# Shaping a minibinder against Hfq

The target is Hfq from Bacillota, a bacterial RNA-binding protein. Its site comprises a helix near the N-terminus, the edge of a strand near the C-terminus, and the neighboring turns and loops.

Target sequence: MKQNISLQDVFLNKSRKDGIGITIFLVNGYQIKGQVKGFDNYTIILESEGKQQLIYKHAISTIIPVKQIDLDN

Starting minibinder, 90 residues: SLNDKAKVFELEGPYVIMFRIKESKADRLVERLEELKKEFPSVKAILVEDAEDDPNYRLVFLIAKDVKEEEYEELIKKAVKIFLEVRAEN

Predicted structure:
């Protein structure tokens, strides 16, 4: 079993595993929305509409998930 | 499911906002976000982790549970406002 799972890893895996999208706010003010395809210690790959974007973690200011907390009820 | 943090995300209901901030400002951000508990009982914890990619940064998490649909927008707006204010301090 893994020694520790960080909250960041759980957050990113939630987008990847459960299909829950996230919005990443960059320090320069831009927003990028998508689902996590992969990540490592330094980068995140987001996918939206078949396009992939590589995002360096040092460029991130905030990550907010899409409001899909079982909303179909 | 053996990791307590993973259990938080696997339960329906947990809402998480992650902020990335300089380590010198992380304690101030936590202090300000803790104030939201008074206004939003759904906010359960403010947690901090090291940023794996840069030791000068911290990740600050706002953890909420049982957030009502009408609460999400206001909670997000206020949390982000707090973040921006702390980031801009001196």

All structures here, and all verdicts on whether a swap strengthens, weakens or maintains binding, come from computation rather than measurement.

At the start, the binder's first strand pairs with the target's, with backbone hydrogen bonds from binder M18 and R20 to target I63 and S61. Binder F9, V16 and F61 cover the target helix around L7 and F11. Each design is made from the running best and compared with it.

## The first helix and nearby loops

L2D, in the binder's first helix, is computed to be unfavorable. Neither leucine nor aspartate holds a steady contact with the target, and although the pose shifts, the contacts do not explain the loss. The starting design remains the running best.

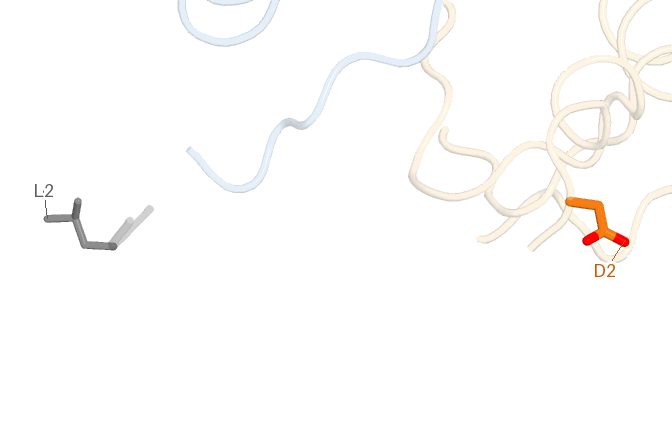
L2D, with the old binder laid onto the new pose, the old side chain gray and the new one orange; target residues, blue in close-ups, are too distant to appear here. Dashes in these pictures mark polar contacts in a single prediction; the text follows the consensus of the predictions, so the two can differ.

G13A, in the loop before the binder's first strand, is predicted to be beneficial and is carried forward. Neither residue steadily touches the target, and binder R20 loses its packing against target I60 and S61. Alanine allows fewer backbone conformations than glycine, so it may steady the loop.

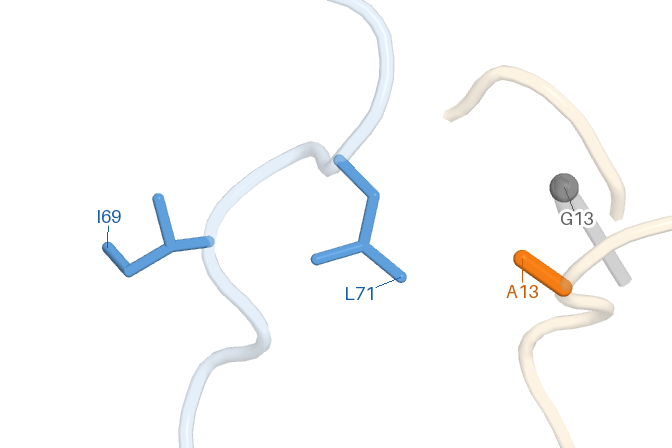
G13A beside target I69 and L71.

K5W+D53Q is expected to hurt badly. In the running best, binder K5 in the first helix rests against target L7, and binder loop residue D53 against target Y42. With both replaced, the binder cannot be placed reliably. Either the added bulk or the altered charges could be responsible, and both swaps are dropped.

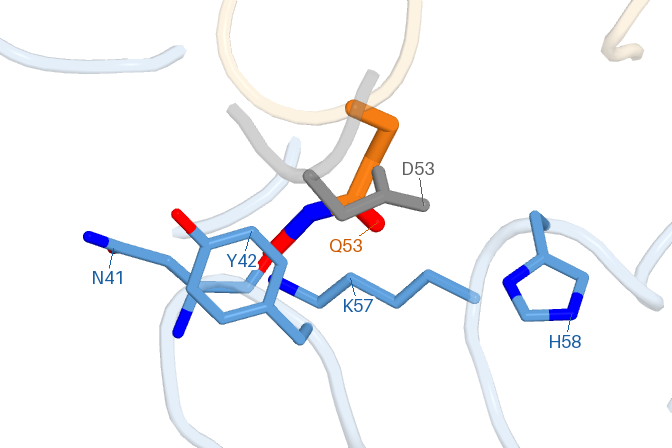
D53Q with target N41, Y42, K57 and H58.

## Along the target's strand and at its flanks

For E69W, in the binder's third helix, the predicted effect is strongly deleterious. Glutamate forms a salt bridge with target K67, whereas tryptophan lies against target I69. Binder Y15 and Y72 also lose their packing with target P65 and K67, respectively. The new nonpolar contact seems a poor exchange for that arrangement, and binder E69 stays.

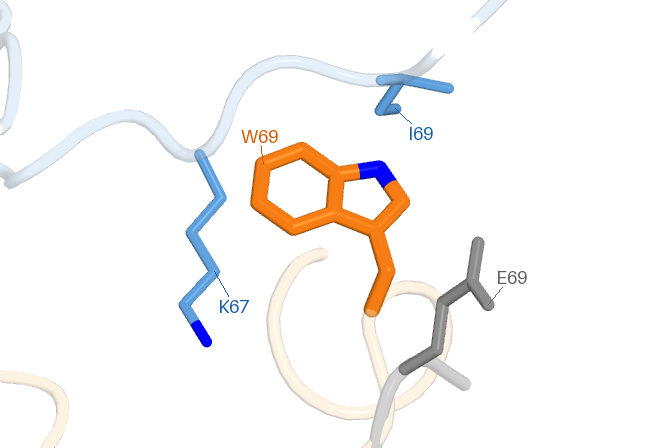
E69W near target K67 and I69.

R20D, in the binder's first strand, is predicted to be severely damaging. Arginine lies along target K57 and H58 and hydrogen-bonds to the K57 backbone, while its own backbone pairs with target S61. Aspartate yields no dependable pose. Although an acid might seem suited to a nearby lysine, this short side chain cannot donate a hydrogen bond and may be repelled by the backbone oxygen that arginine engages.

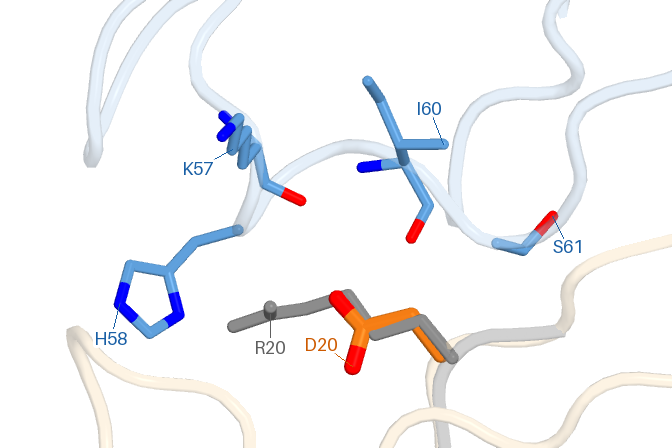
R20D among target K57, H58, I60 and S61.

The pair L2K+R20M is computed to be highly unfavorable. Beforehand, binder L2 touches target Q3 and N4, and binder R20 reaches the backbone of target K57; afterward, the complex has no well-defined arrangement. Methionine keeps much of arginine's length without its polar tip, but its effect cannot be separated from that of the new lysine.

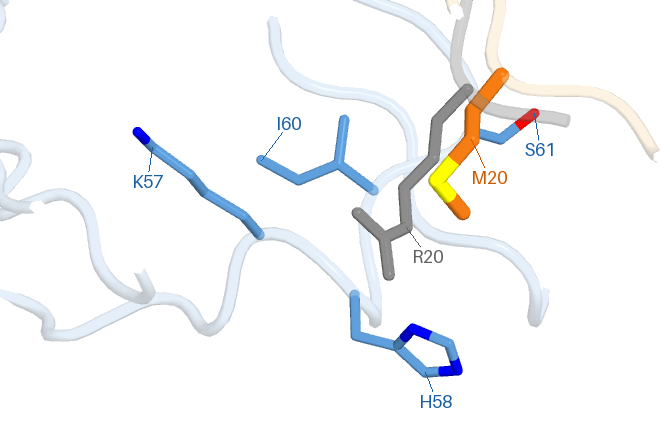
R20M with target K57, H58, I60 and S61.

R20L+F83S is predicted to be tolerated, with no clear gain, so the running best is unchanged. Leucine keeps the backbone pairing with target S61 and sits against target K57 and I60. In the binder's third helix, serine hydrogen-bonds to target S61, where phenylalanine offers only packing. Elsewhere, binder P14 gains a backbone bond with target I69, while binder K5, Y15 and Y72 lose packing. Arginine is thus replaceable in this combination, perhaps because the new contacts compensate.

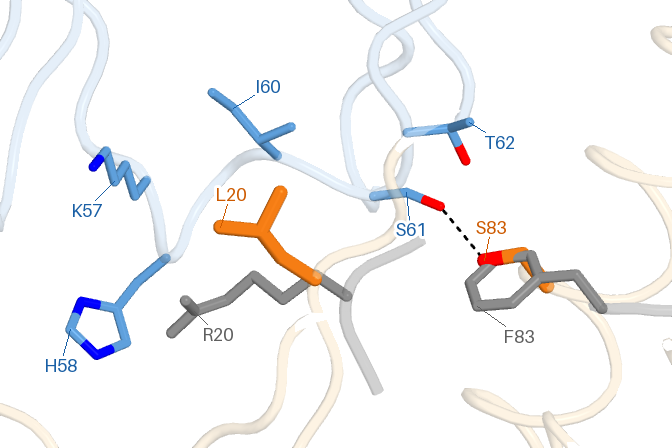
R20L+F83S with target K57, H58, I60, S61 and T62.

Back in the binder's first helix, L2N is predicted to be neutral and is not kept. Leucine's contact with target Q3 and N4 gives way to a glancing approach to Q3, N4 and I5. Added packing by binder Y15 and R20 may offset the loss.

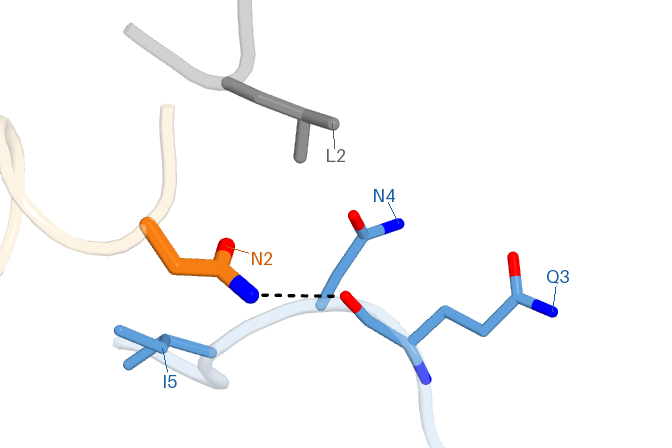
L2N near target Q3, N4 and I5, with the old binder laid onto the new pose.

Y15I, at the start of the binder's first strand, is expected to hurt greatly. Tyrosine lies against target P65 and hydrogen-bonds to its backbone, while isoleucine only grazes target P65 and K67. Aromatic rings pair well with proline, and a shorter aliphatic side chain probably lacks the reach and polar tip that suit this spot. Tyrosine is retained.

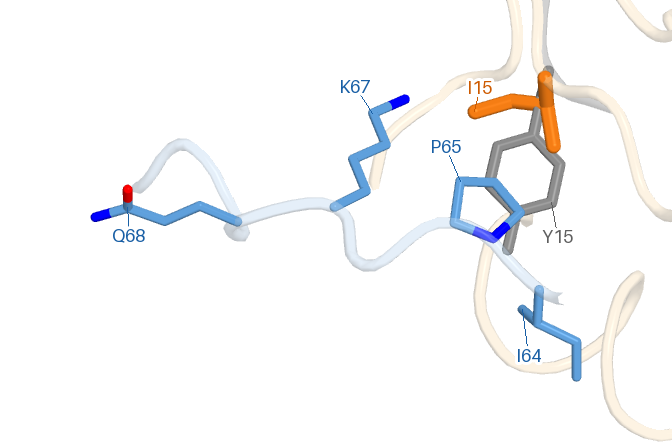
Y15I with target I64, P65, K67 and Q68.

## The start of the target helix

E49P+Y72N is predicted to be very damaging. Binder E49, in the second strand, touches target S6 and L7 and hydrogen-bonds to the backbone of L7 and Q8, a natural role for a carboxylate at the start of a helix. Binder Y72, in the third helix, contacts target K67 and bonds to its backbone. No reliable pose survives the swaps. Proline removes the carboxylate and may distort the strand, but losing the tyrosine could also matter.

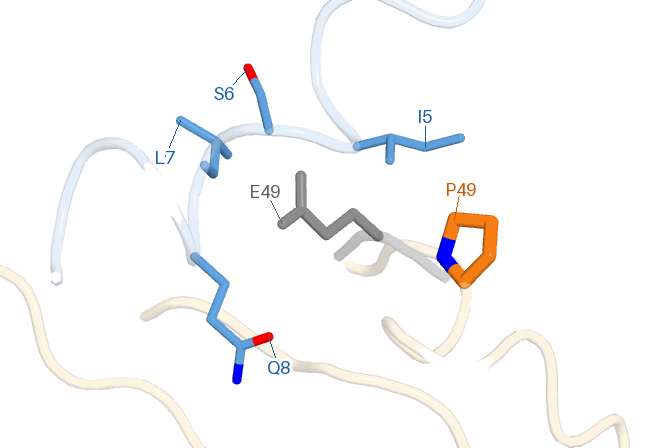
E49P beside target I5, S6, L7 and Q8.

E52K+L59N is computed to be favorable and becomes the running best, alongside G13A. Binder loop residue E52 has a salt bridge with target K2 but sits close to the like charge of target D9. Lysine forms a salt bridge with D9 instead and still touches target N41. In the binder's third strand, asparagine keeps little of leucine's contact with target Q8. Turning repulsion into attraction is a plausible explanation, though neither swap is tested alone.

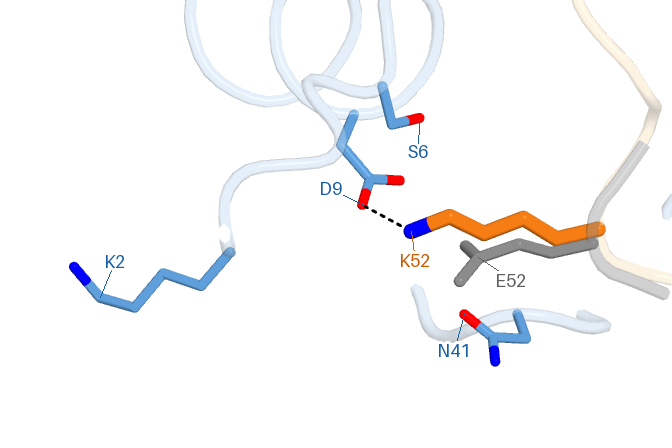
E52K with target K2, S6, D9 and N41.

## The paired strands

Y15L+I17F, both in the binder's first strand, is predicted to be deleterious. Leucine still meets target P65 but cannot make tyrosine's hydrogen bond. Phenylalanine settles against target I64, which isoleucine only brushes, while binder R20 loses its bond to the backbone of target K57. The extra packing may not repay the lost polar contacts, and the pair is discarded.

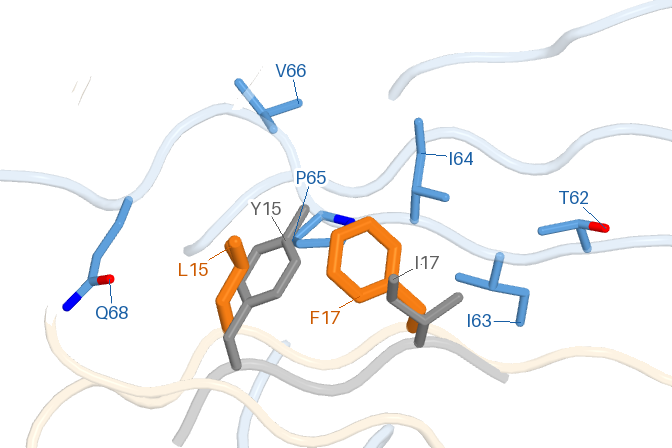
Y15L+I17F along target T62 through V66 and Q68.

With R20E, the computed result is sharply unfavorable. Arginine here contacts target K57 and I60 and bonds to the K57 backbone, whereas glutamate leaves the binder without a trustworthy placement. Since the longer acid fares as poorly as aspartate, negative charge is a likelier problem than reach alone.

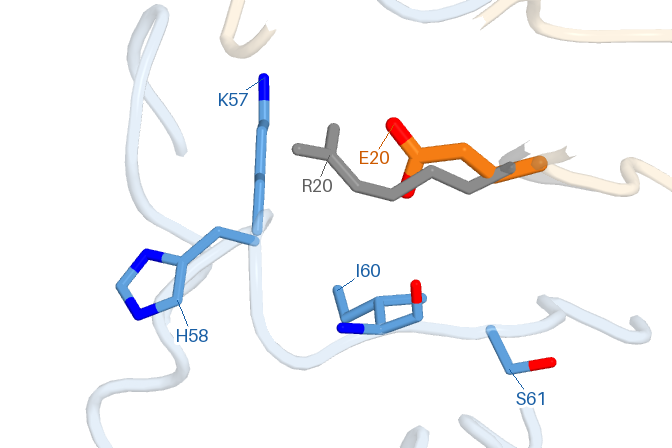
R20E among target K57, H58, I60 and S61.

## Around the target's N-terminal segment

L2N, now made on the running best that carries E52K+L59N, is predicted to be advantageous and is adopted. Leucine has no steady partner in this background, while asparagine hydrogen-bonds to the backbone of target I5. That bond is absent from the earlier, neutral L2N design, which suggests that the amide pays off only when it is positioned to meet a partner.

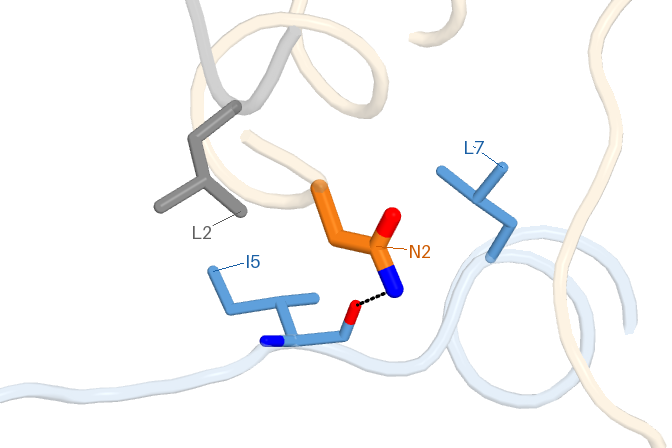
L2N beside target I5 and L7.

N2L+F61Y is expected to hurt. Leucine gives up the bond to target I5 and hardly reaches that residue. In the binder's third strand, F61 contacts target L7, Q8 and F11; tyrosine keeps L7 and Q8 and adds a bond to the Q8 backbone, but loses F11. Undoing the preceding gain could account for the result, so tyrosine's own effect is uncertain. Neither swap is kept.

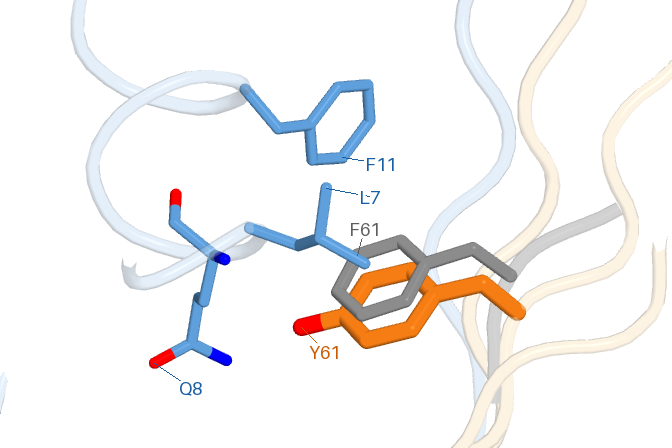
F61Y with target L7, Q8 and F11.

N59L+K68S is expected to help, and both swaps enter the running best. The restored leucine lies against target Q8, which asparagine only skims, while binder loop position 68 has no steady target contact as either lysine or serine. The pose shifts: binder F9 gains target I5 and L71, and the backbone of binder A13 bonds to target D70. Meanwhile, binder Y15 leaves target P65, and binder M18 leaves target Q8. The gain may reflect this broader resettling and cannot be assigned to one swap.

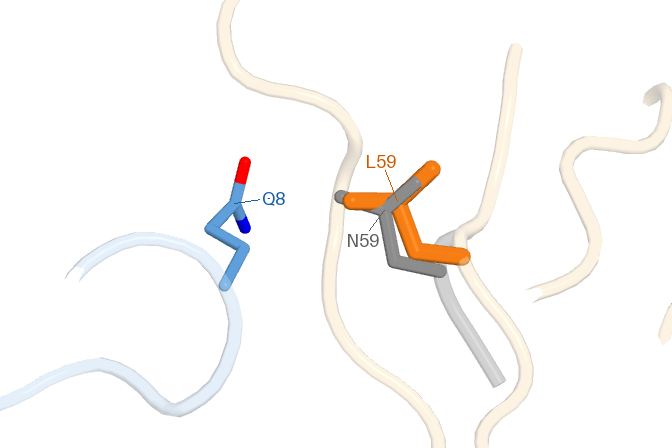
N59L next to target Q8.

E49L+K52S is predicted to be highly deleterious, leaving the running best in place. Binder E49 bonds to the backbone of target L7 and Q8 and to the Q8 side chain. Binder K52 bonds to target S6 and forms the salt bridge with target D9. With leucine and serine, no convincing pose emerges. Leucine's side chain cannot hydrogen-bond and serine is short and uncharged, so together they probably dismantle this polar network.

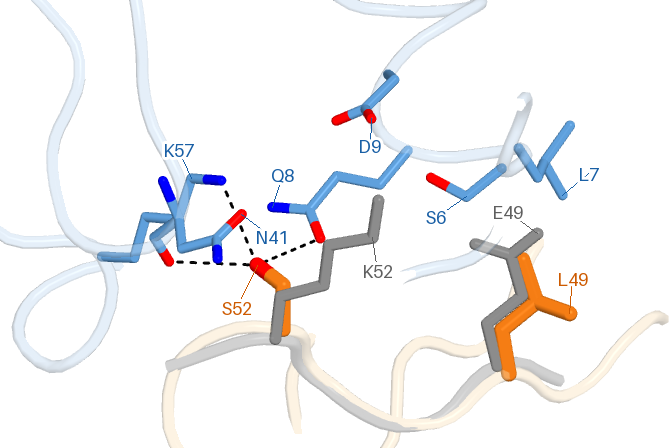
E49L+K52S with target S6, L7, Q8, D9, N41 and K57.

## The whole interface

The overall best design carries L2N+G13A+E52K+K68S, with position 59 back at its original leucine. Together, these swaps are computed to be strongly favorable relative to the start, and the interface is modelled with confidence.

Final sequence: SNNDKAKVFELEAPYVIMFRIKESKADRLVERLEELKKEFPSVKAILVEDAKDDPNYRLVFLIAKDVSEEEYEELIKKAVKIFLEVRAEN

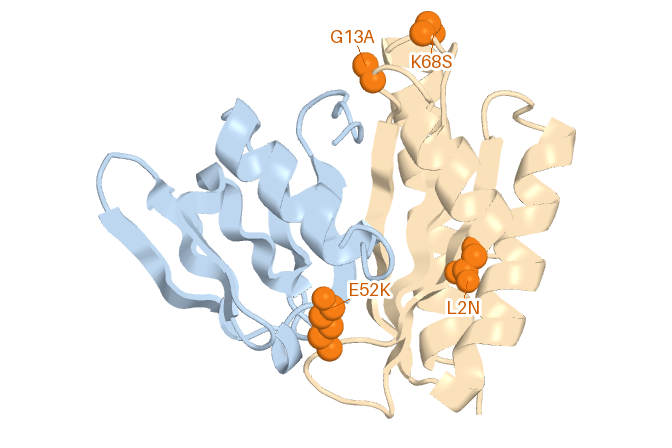
The final complex, with the target pale blue, the binder pale orange and the side chains that differ from the start as orange spheres.

The predictions favor a binder that extends the target's sheet, pairing the backbone of binder M18 and R20 with target I63 and S61, and that of binder P14 with target I69. Nonpolar side chains surround this pairing: binder F9, V16, M18 and F61 cover target L7, V10 and F11, while binder I17 and I76 meet target I64. Most of these roles are read from the model rather than from individual swaps.

At the start of the target helix, the predictions favor polar complementarity, with glutamate at binder position 49 for the exposed backbone and lysine at 52 for target D9, beside a leucine at 59 against target Q8. They also favor tyrosine at binder position 15, alanine at 13 and arginine at 20, although leucine at 20 is tolerated together with F83S. The benefit of asparagine at binder position 2 depends on context, and it has no steady contact in the final complex.

The changes predicted to be most clearly damaging, and so best avoided, are an acid at binder position 20, isoleucine at 15, tryptophan at 69, and the joint loss of the charged side chains at 49 and 52.